The surface that the binder covers is a mostly helical patch on a PadR family transcriptional regulator from Methanosarcinales. It is rich in leucine, isoleucine, methionine and aromatic side chains, with some polar and charged residues among them.

Target sequence: MFSNEKWLREMRKGFLALVILRILAEEPTHGYGIIQKIKELTDNKWEPSPGSVYPILSKFEKMNYIKSKNIGNKKKIYTLTEEGEEILKFTNIQLEKMCKEIKILFGDIF

The starting design was a helical minibinder of 94 residues: NEYRRLLRELYKEMQSPDHNHKRIKRIISALLKIVQKYEKVVNKKKEKAKENGDERSEFKYELIMNMYRFMMFILRRILERVEEEEEEEEERRN

This is the structural model for those sequences.
Amino acid sequence: MFSNEKWLREMRKGFLALVILRILAEEPTHGYGIIQKIKELTDNKWEPSPGSVYPILSKFEKMNYIKSKNIGNKKKIYTLTEEGEEILKFTNIQLEKMCKEIKILFGDIF
Amino acid sequence: NEYRRLLRELYKEMQSPDHNHKRIKRIISALLKIVQKYEKVVNKKKEKAKENGDERSEFKYELIMNMYRFMMFILRRILERVEEEEEEEEERRN
Repeated sequence: MFSNEKWLREMRKGFLALVILRILAEEPTHGYGIIQKIKELTDNKWEPSPGSVYPILSKFEKMNYIKSKNIGNKKKIYTLTEEGEEILKFTNIQLEKMCKEIKILFGDIF
Repeated sequence: NEYRRLLRELYKEMQSPDHNHKRIKRIISALLKIVQKYEKVVNKKKEKAKENGDERSEFKYELIMNMYRFMMFILRRILERVEEEEEEEEERRN
């Protein structure tokens, strides 16, 4: 079995894609802005590297979950497509199911 | 279903000040077996989607798997705390 630190790293990797989609659902954002929003949302406890974030953005473009628009100086603004909104809706349903299960275990803490 | 019933039983037992460590460990073991079974089924679907070049299905199955892995992490953390409590009680007796 994984150690607690190794397990936490694997869990963060598994949820990074979800968090990116949720950030882009709120507003179009460039890649560095996504990193900063994740850091802000987690009280500076999670700052994913560009090496983790940009490959996911590239994969999402390939799958047509997001689109990009060049804004100069090699910066891209990413926006969610209709297919991206659909996968986010699917993901939110699965996350809500998991949160209900966690609330059973911990009452109203969450 | 049995999974949700076991979750409610675990919560109820954990709320008791004099909770039964052996009962809690049995419930966690049963829950882990259920989640591991679910994860294995979804992993087979993910691997089949990968073989077929179906990247969208593969992504969906990976998300579901990650959620099951997170639930297993939570259950294992609870088990770890229960084992710590058992060790503390044995040390007080000795």

All structures and binding effects described here came from computation, and only experiments could confirm them. Each variant was built on the working design, the best sequence up to that point, and compared with it. The starting design could not be placed reliably on the target, so it offered no trustworthy contacts.

The mutation K60M, in helix 3 of the binder, left predicted binding essentially unchanged. It replaced a positively charged side chain with a neutral one of similar length. The binder's placement remained uncertain, and the mutation was not kept.

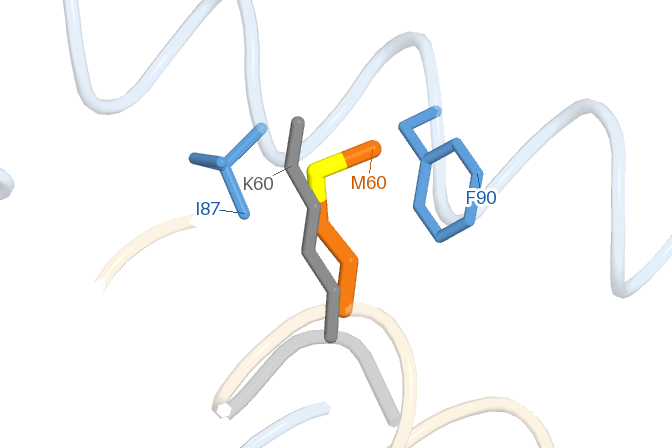
K60M is shown with target Ile87 and Phe90, with the old side chain in gray, the new one in orange and target residues in blue. These views use one predicted model apiece and draw its polar contacts as dashes; the text goes by what most predictions agree on, which may be fewer bonds.

K60R, at the same site, was predicted to be tolerated but brought no gain. Arginine preserved the positive charge and spread it over a broader group. No dependable binding mode emerged, and Lys60 stayed.

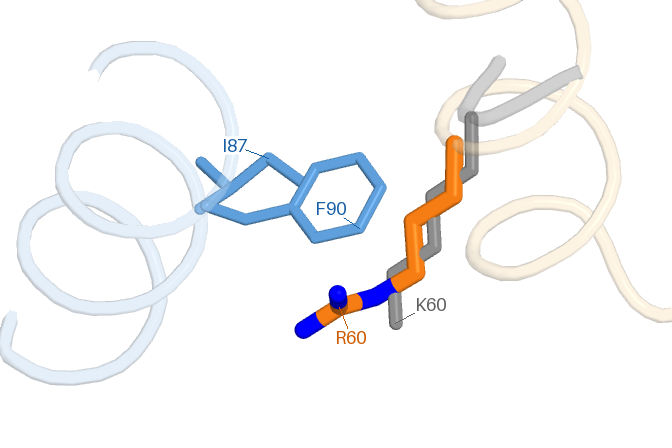
K60R is shown with target Ile87 and Phe90.

For the double mutation R69L+F73M, predicted binding was weaker. Helix 3 lost a charge at one position and an aromatic ring at the other. With neither complex well defined, contacts could not explain the loss, and neither mutation could be blamed individually. Both were dropped.

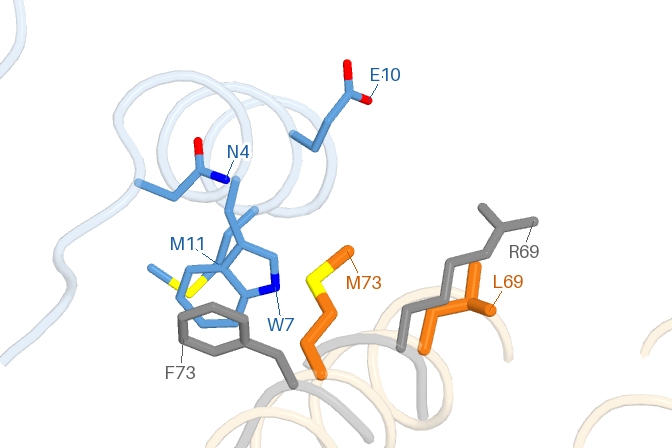
R69L+F73M is shown with target Asn4, Trp7, Glu10 and Met11.

R77S, further along helix 3, improved predicted binding. The binder now took up a well-defined position on the target, although Ser77 itself made no consistent contact. The benefit may therefore have come from removing arginine, whose bulk or charge could have hindered the approach of the helix. This variant became the working design.

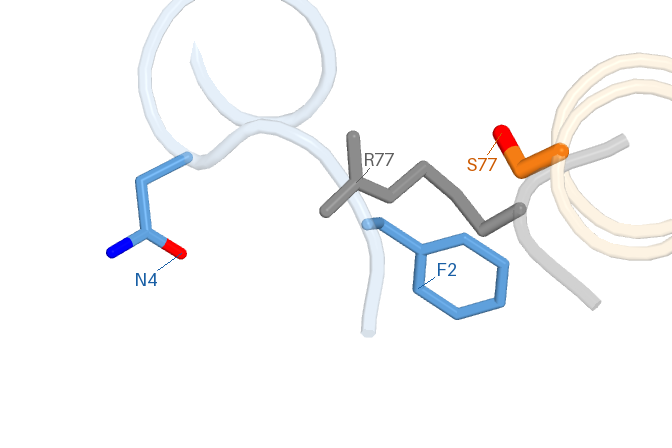
R77S is shown with target Phe2 and Asn4.

R56V was predicted to destabilize the complex. In the working design, Arg56 of helix 3 formed a hydrogen bond to the backbone of target Met63 and lay against target Tyr65 and Glu83. A valine side chain is short and cannot donate such a bond, which may explain why the variant no longer docked convincingly. Arg56 was retained.

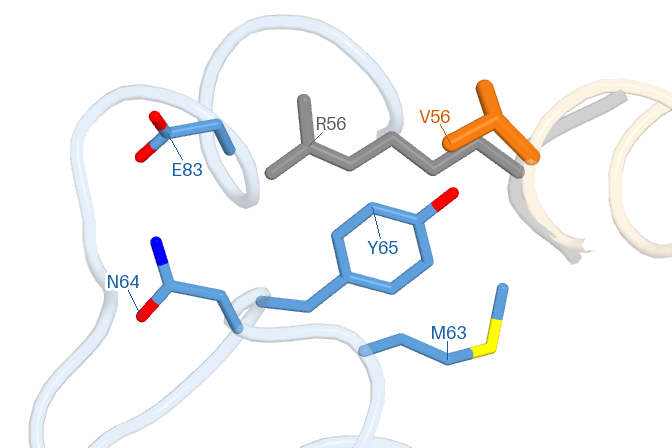
R56V is shown with target Met63, Asn64, Tyr65 and Glu83.

With F73Q, predicted binding was about the same. Binder Phe73 had rested against target Trp7, and glutamine kept that contact while adding a hydrogen bond to the same residue. An aromatic ring thus seemed dispensable here, but the polar replacement offered no net advantage and was not adopted.

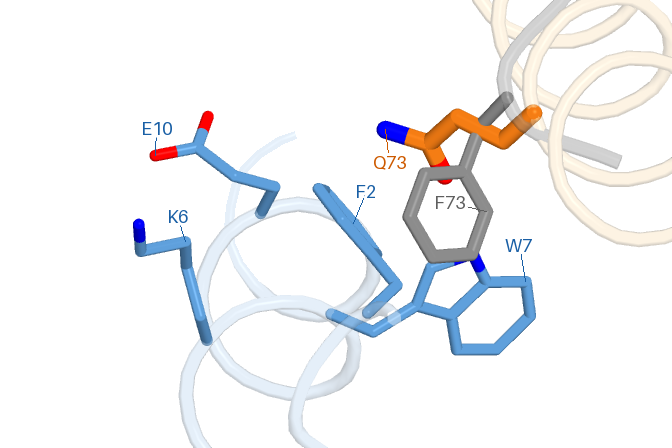
F73Q is shown with target Phe2, Lys6, Trp7 and Glu10.

K60R, now in the presence of Ser77, again made no appreciable difference to predicted binding. Lysine and arginine both lay against target Ile87 and Phe90, presumably through the hydrocarbon stems they share. Binder Leu63 also picked up a contact with target Ile87, without evident benefit. The working design stayed as it was.

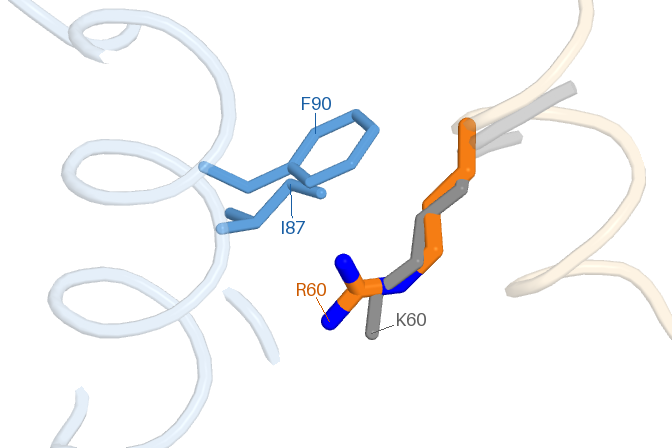
K60R is shown beside target Ile87 and Phe90.

I64M, one helical turn away, was predicted to be neutral. Both side chains touched target Phe90, suggesting that this ring could accept either a branched or a straight nonpolar partner. Ile64 remained in place.

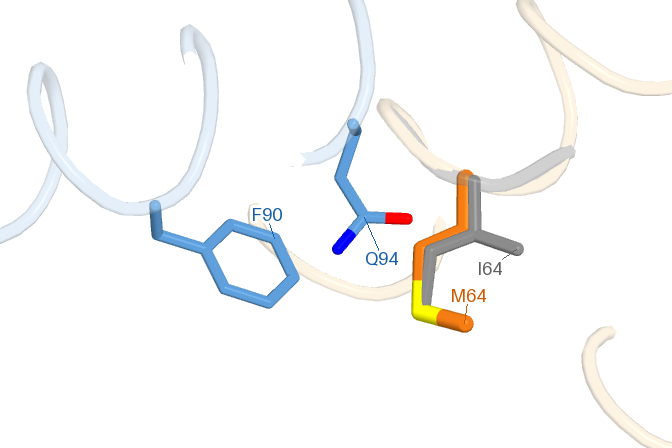
I64M is shown with target Phe90 and Gln94.

In helix 1, L7V produced a predicted loss. Binder Leu7 had nestled against target Glu101, Ile104 and Leu105, whereas the valine variant had no reliable placement. Valine is also nonpolar, but it is a carbon shorter and less favorable in a helix, so reduced reach or poorer helix stability could have been responsible. The mutation was discarded.

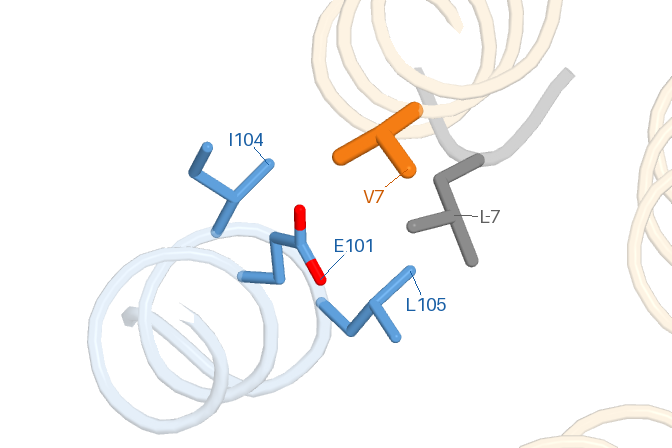
L7V is shown with target Glu101, Ile104 and Leu105.

F73G made predicted binding stronger. Where phenylalanine had leaned on target Trp7, glycine only grazed it, so the contacts alone did not account for the gain. Since glutamine had been neutral, one possibility is that either large side chain kept the helix from settling closer. Despite its usual cost to helix stability, glycine joined Ser77 in the working design.

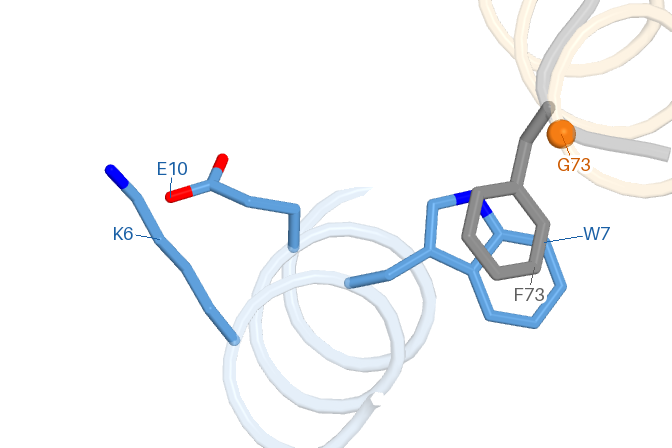
F73G is shown with target Lys6, Trp7 and Glu10.

On this new background, K60R left predicted binding effectively unchanged. The contacts with target Ile87 and Phe90 persisted, and binder Leu63 gained one with target Leu18. The two basic residues appeared interchangeable, and lysine was kept.

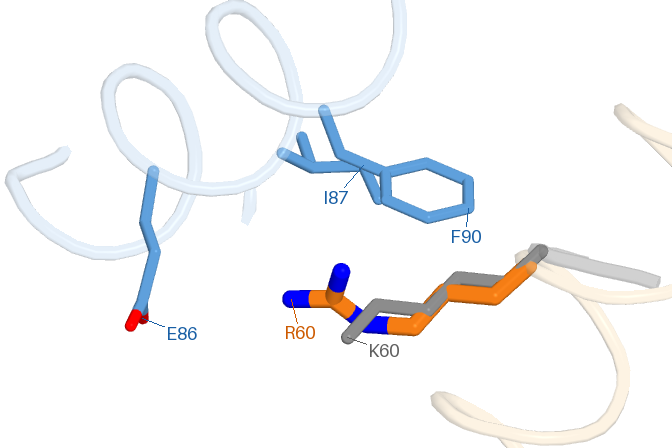
K60R is shown with target Glu86, Ile87 and Phe90.

M71L was predicted to be severely damaging. Met71, in helix 3 of the binder, had been in contact with target Met98, and with leucine the whole binding mode became uncertain. The two residues are similar in size and both are hydrophobic, so shape was the likelier cause: a forked side chain may not fit where a slender, flexible one does. Met71 was retained.

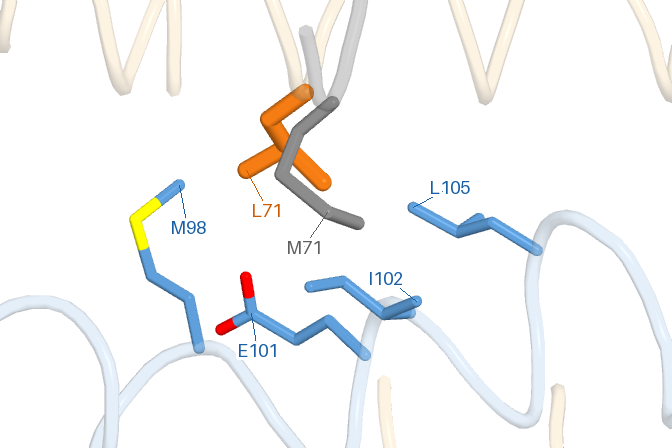
M71L is shown with target Met98, Glu101, Ile102 and Leu105.

Y11N+R69K gave a predicted gain. In helix 1, Tyr11 had touched target Leu105, Phe106 and Gly107, while the smaller asparagine reached only Leu105. In helix 3, Arg69 had brushed target Trp7 and Met11, while lysine made no lasting contact. Trimming bulky groups may have eased the fit, but the contacts gave no clear explanation, and neither mutation was tested alone. Both were carried forward.

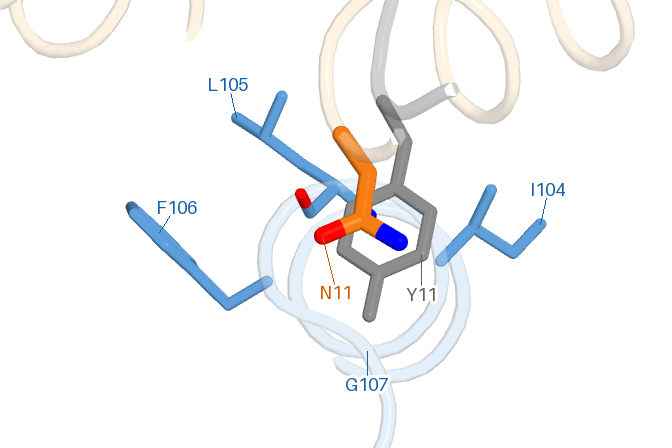
Y11N is shown with target Ile104, Leu105, Phe106 and Gly107.

I64D sharply reduced predicted binding. Binder Ile64 had sat against target Phe90 and Gln94; aspartate formed a hydrogen bond to Gln94 but gave up the ring. Further along the helix, binder Glu55 lost touch with target Met63, and binder Arg56 lost both its hydrogen bond to that residue's backbone and its contact with target Tyr65. Given that methionine had been tolerated, a short, charged side chain probably suited this nonpolar site poorly. The variant was set aside.

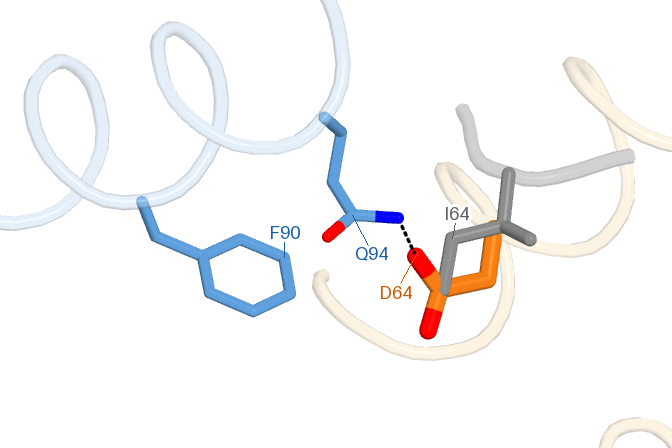
I64D is shown with target Phe90 and Gln94.

With F59L, predicted binding was much weaker. The ring of Phe59, in helix 3, had occupied a hydrophobic pocket formed by target Ala17, Phe60, Met63, Tyr65 and Ile87. Leucine no longer reached Ala17 or Ile87, which suggests that it left the pocket underfilled, and binder Met71 also parted from target Met98. A new backbone hydrogen bond between binder Arg56 and target Tyr65 did not compensate, nor did a contact between binder Met67 and target Thr91. Phe59 stayed.

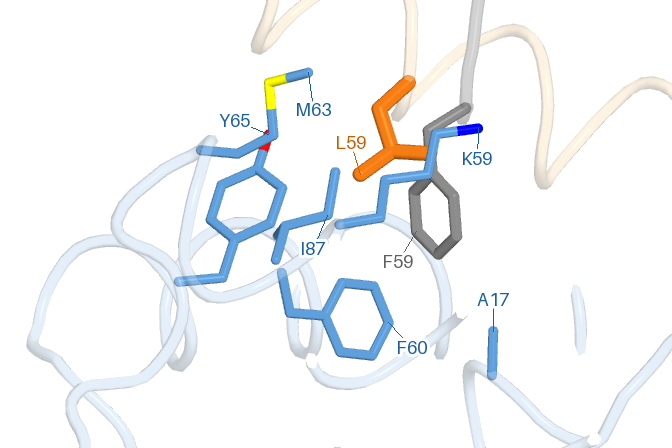
F59L is shown with target Ala17, Lys59, Phe60, Met63, Tyr65 and Ile87.

M71K led to a predicted loss. Lysine exchanged the nonpolar contact with target Met98 for packing and a salt bridge with target Glu101. Charged groups must shed water to pair, so this was plausibly a poor trade. Together with the leucine result, it suggested that the site favored both the nonpolar character and the unbranched shape of methionine, which was kept.

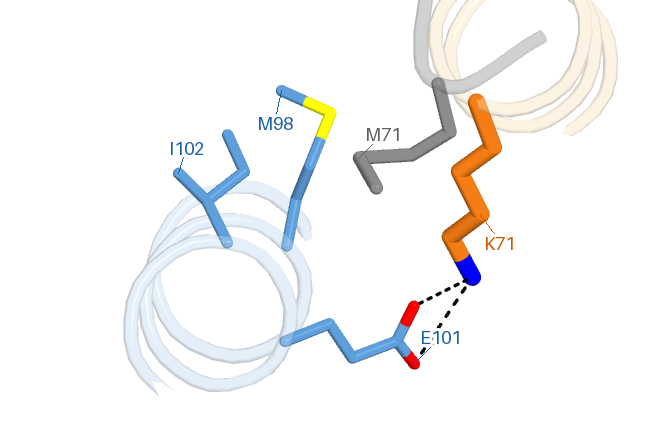
M71K is shown with target Met98, Glu101 and Ile102.

L63V was predicted to stabilize the complex. Leu63, in helix 3, had contacted only target Thr91, whereas valine met Leu18, Phe90, Thr91 and Gln94. The more compact side chain probably let the helix seat more snugly. The same substitution had been unfavorable at binder position 7, illustrating how much the effect of size depends on the surroundings. Val63 was adopted.

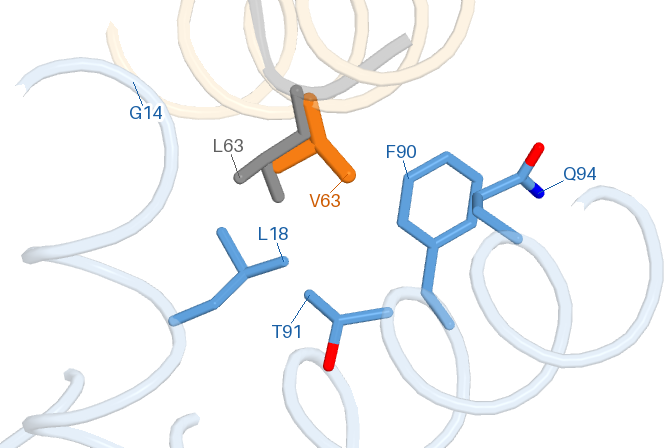
L63V is shown with target Gly14, Leu18, Phe90, Thr91 and Gln94.

The best design overall therefore carried Y11N+L63V+R69K+F73G+R77S. Its predicted binding was far stronger than that of the starting design, and its interface was modelled with confidence.

Final sequence: NEYRRLLRELNKEMQSPDHNHKRIKRIISALLKIVQKYEKVVNKKKEKAKENGDERSEFKYEVIMNMYKFMMGILRSILERVEEEEEEEEERRN

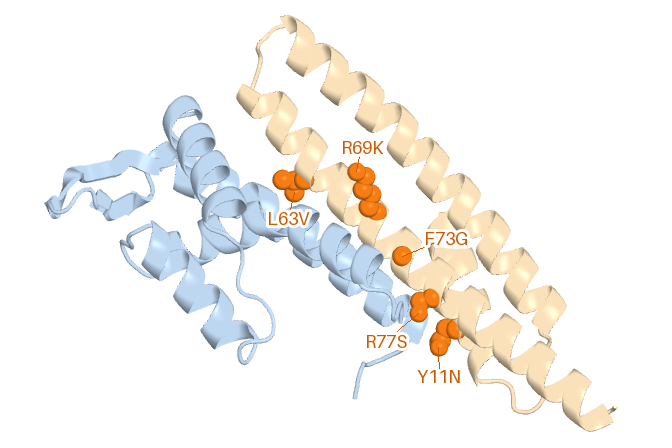
The whole final complex is shown with the target in pale blue, the binder in pale orange and the side chains that differ from the start as orange spheres.

For this target, the predictions favored a binder that laid a closely fitted hydrophobic stripe along helix 3. They preferred an aromatic ring at binder position 59 for the pocket around target Phe60 and Tyr65, a compact valine at 63, a nonpolar residue at 64 against target Phe90, and methionine at 71 against target Met98. Binder Met67, Phe70, Ile74 and Ile78 continued the stripe in the model, although they were never varied. Binder Arg56 added a hydrogen bond to the target backbone, and the untested Glu55 formed a salt bridge with target Lys62. Helix 1 covered target Ile104 and Leu105, with leucine favored over valine at binder position 7.

Beside the stripe, the predictions favored small residues at binder positions 73 and 77, preferred Asn11 and Lys69 as a pair, and accepted either lysine or arginine at 60. They argued against shortening binder Leu7, Arg56 or Phe59, introducing leucine at 71, and trading nonpolar packing at 64 or 71 for a charged side chain, even one that made a new hydrogen bond or salt bridge.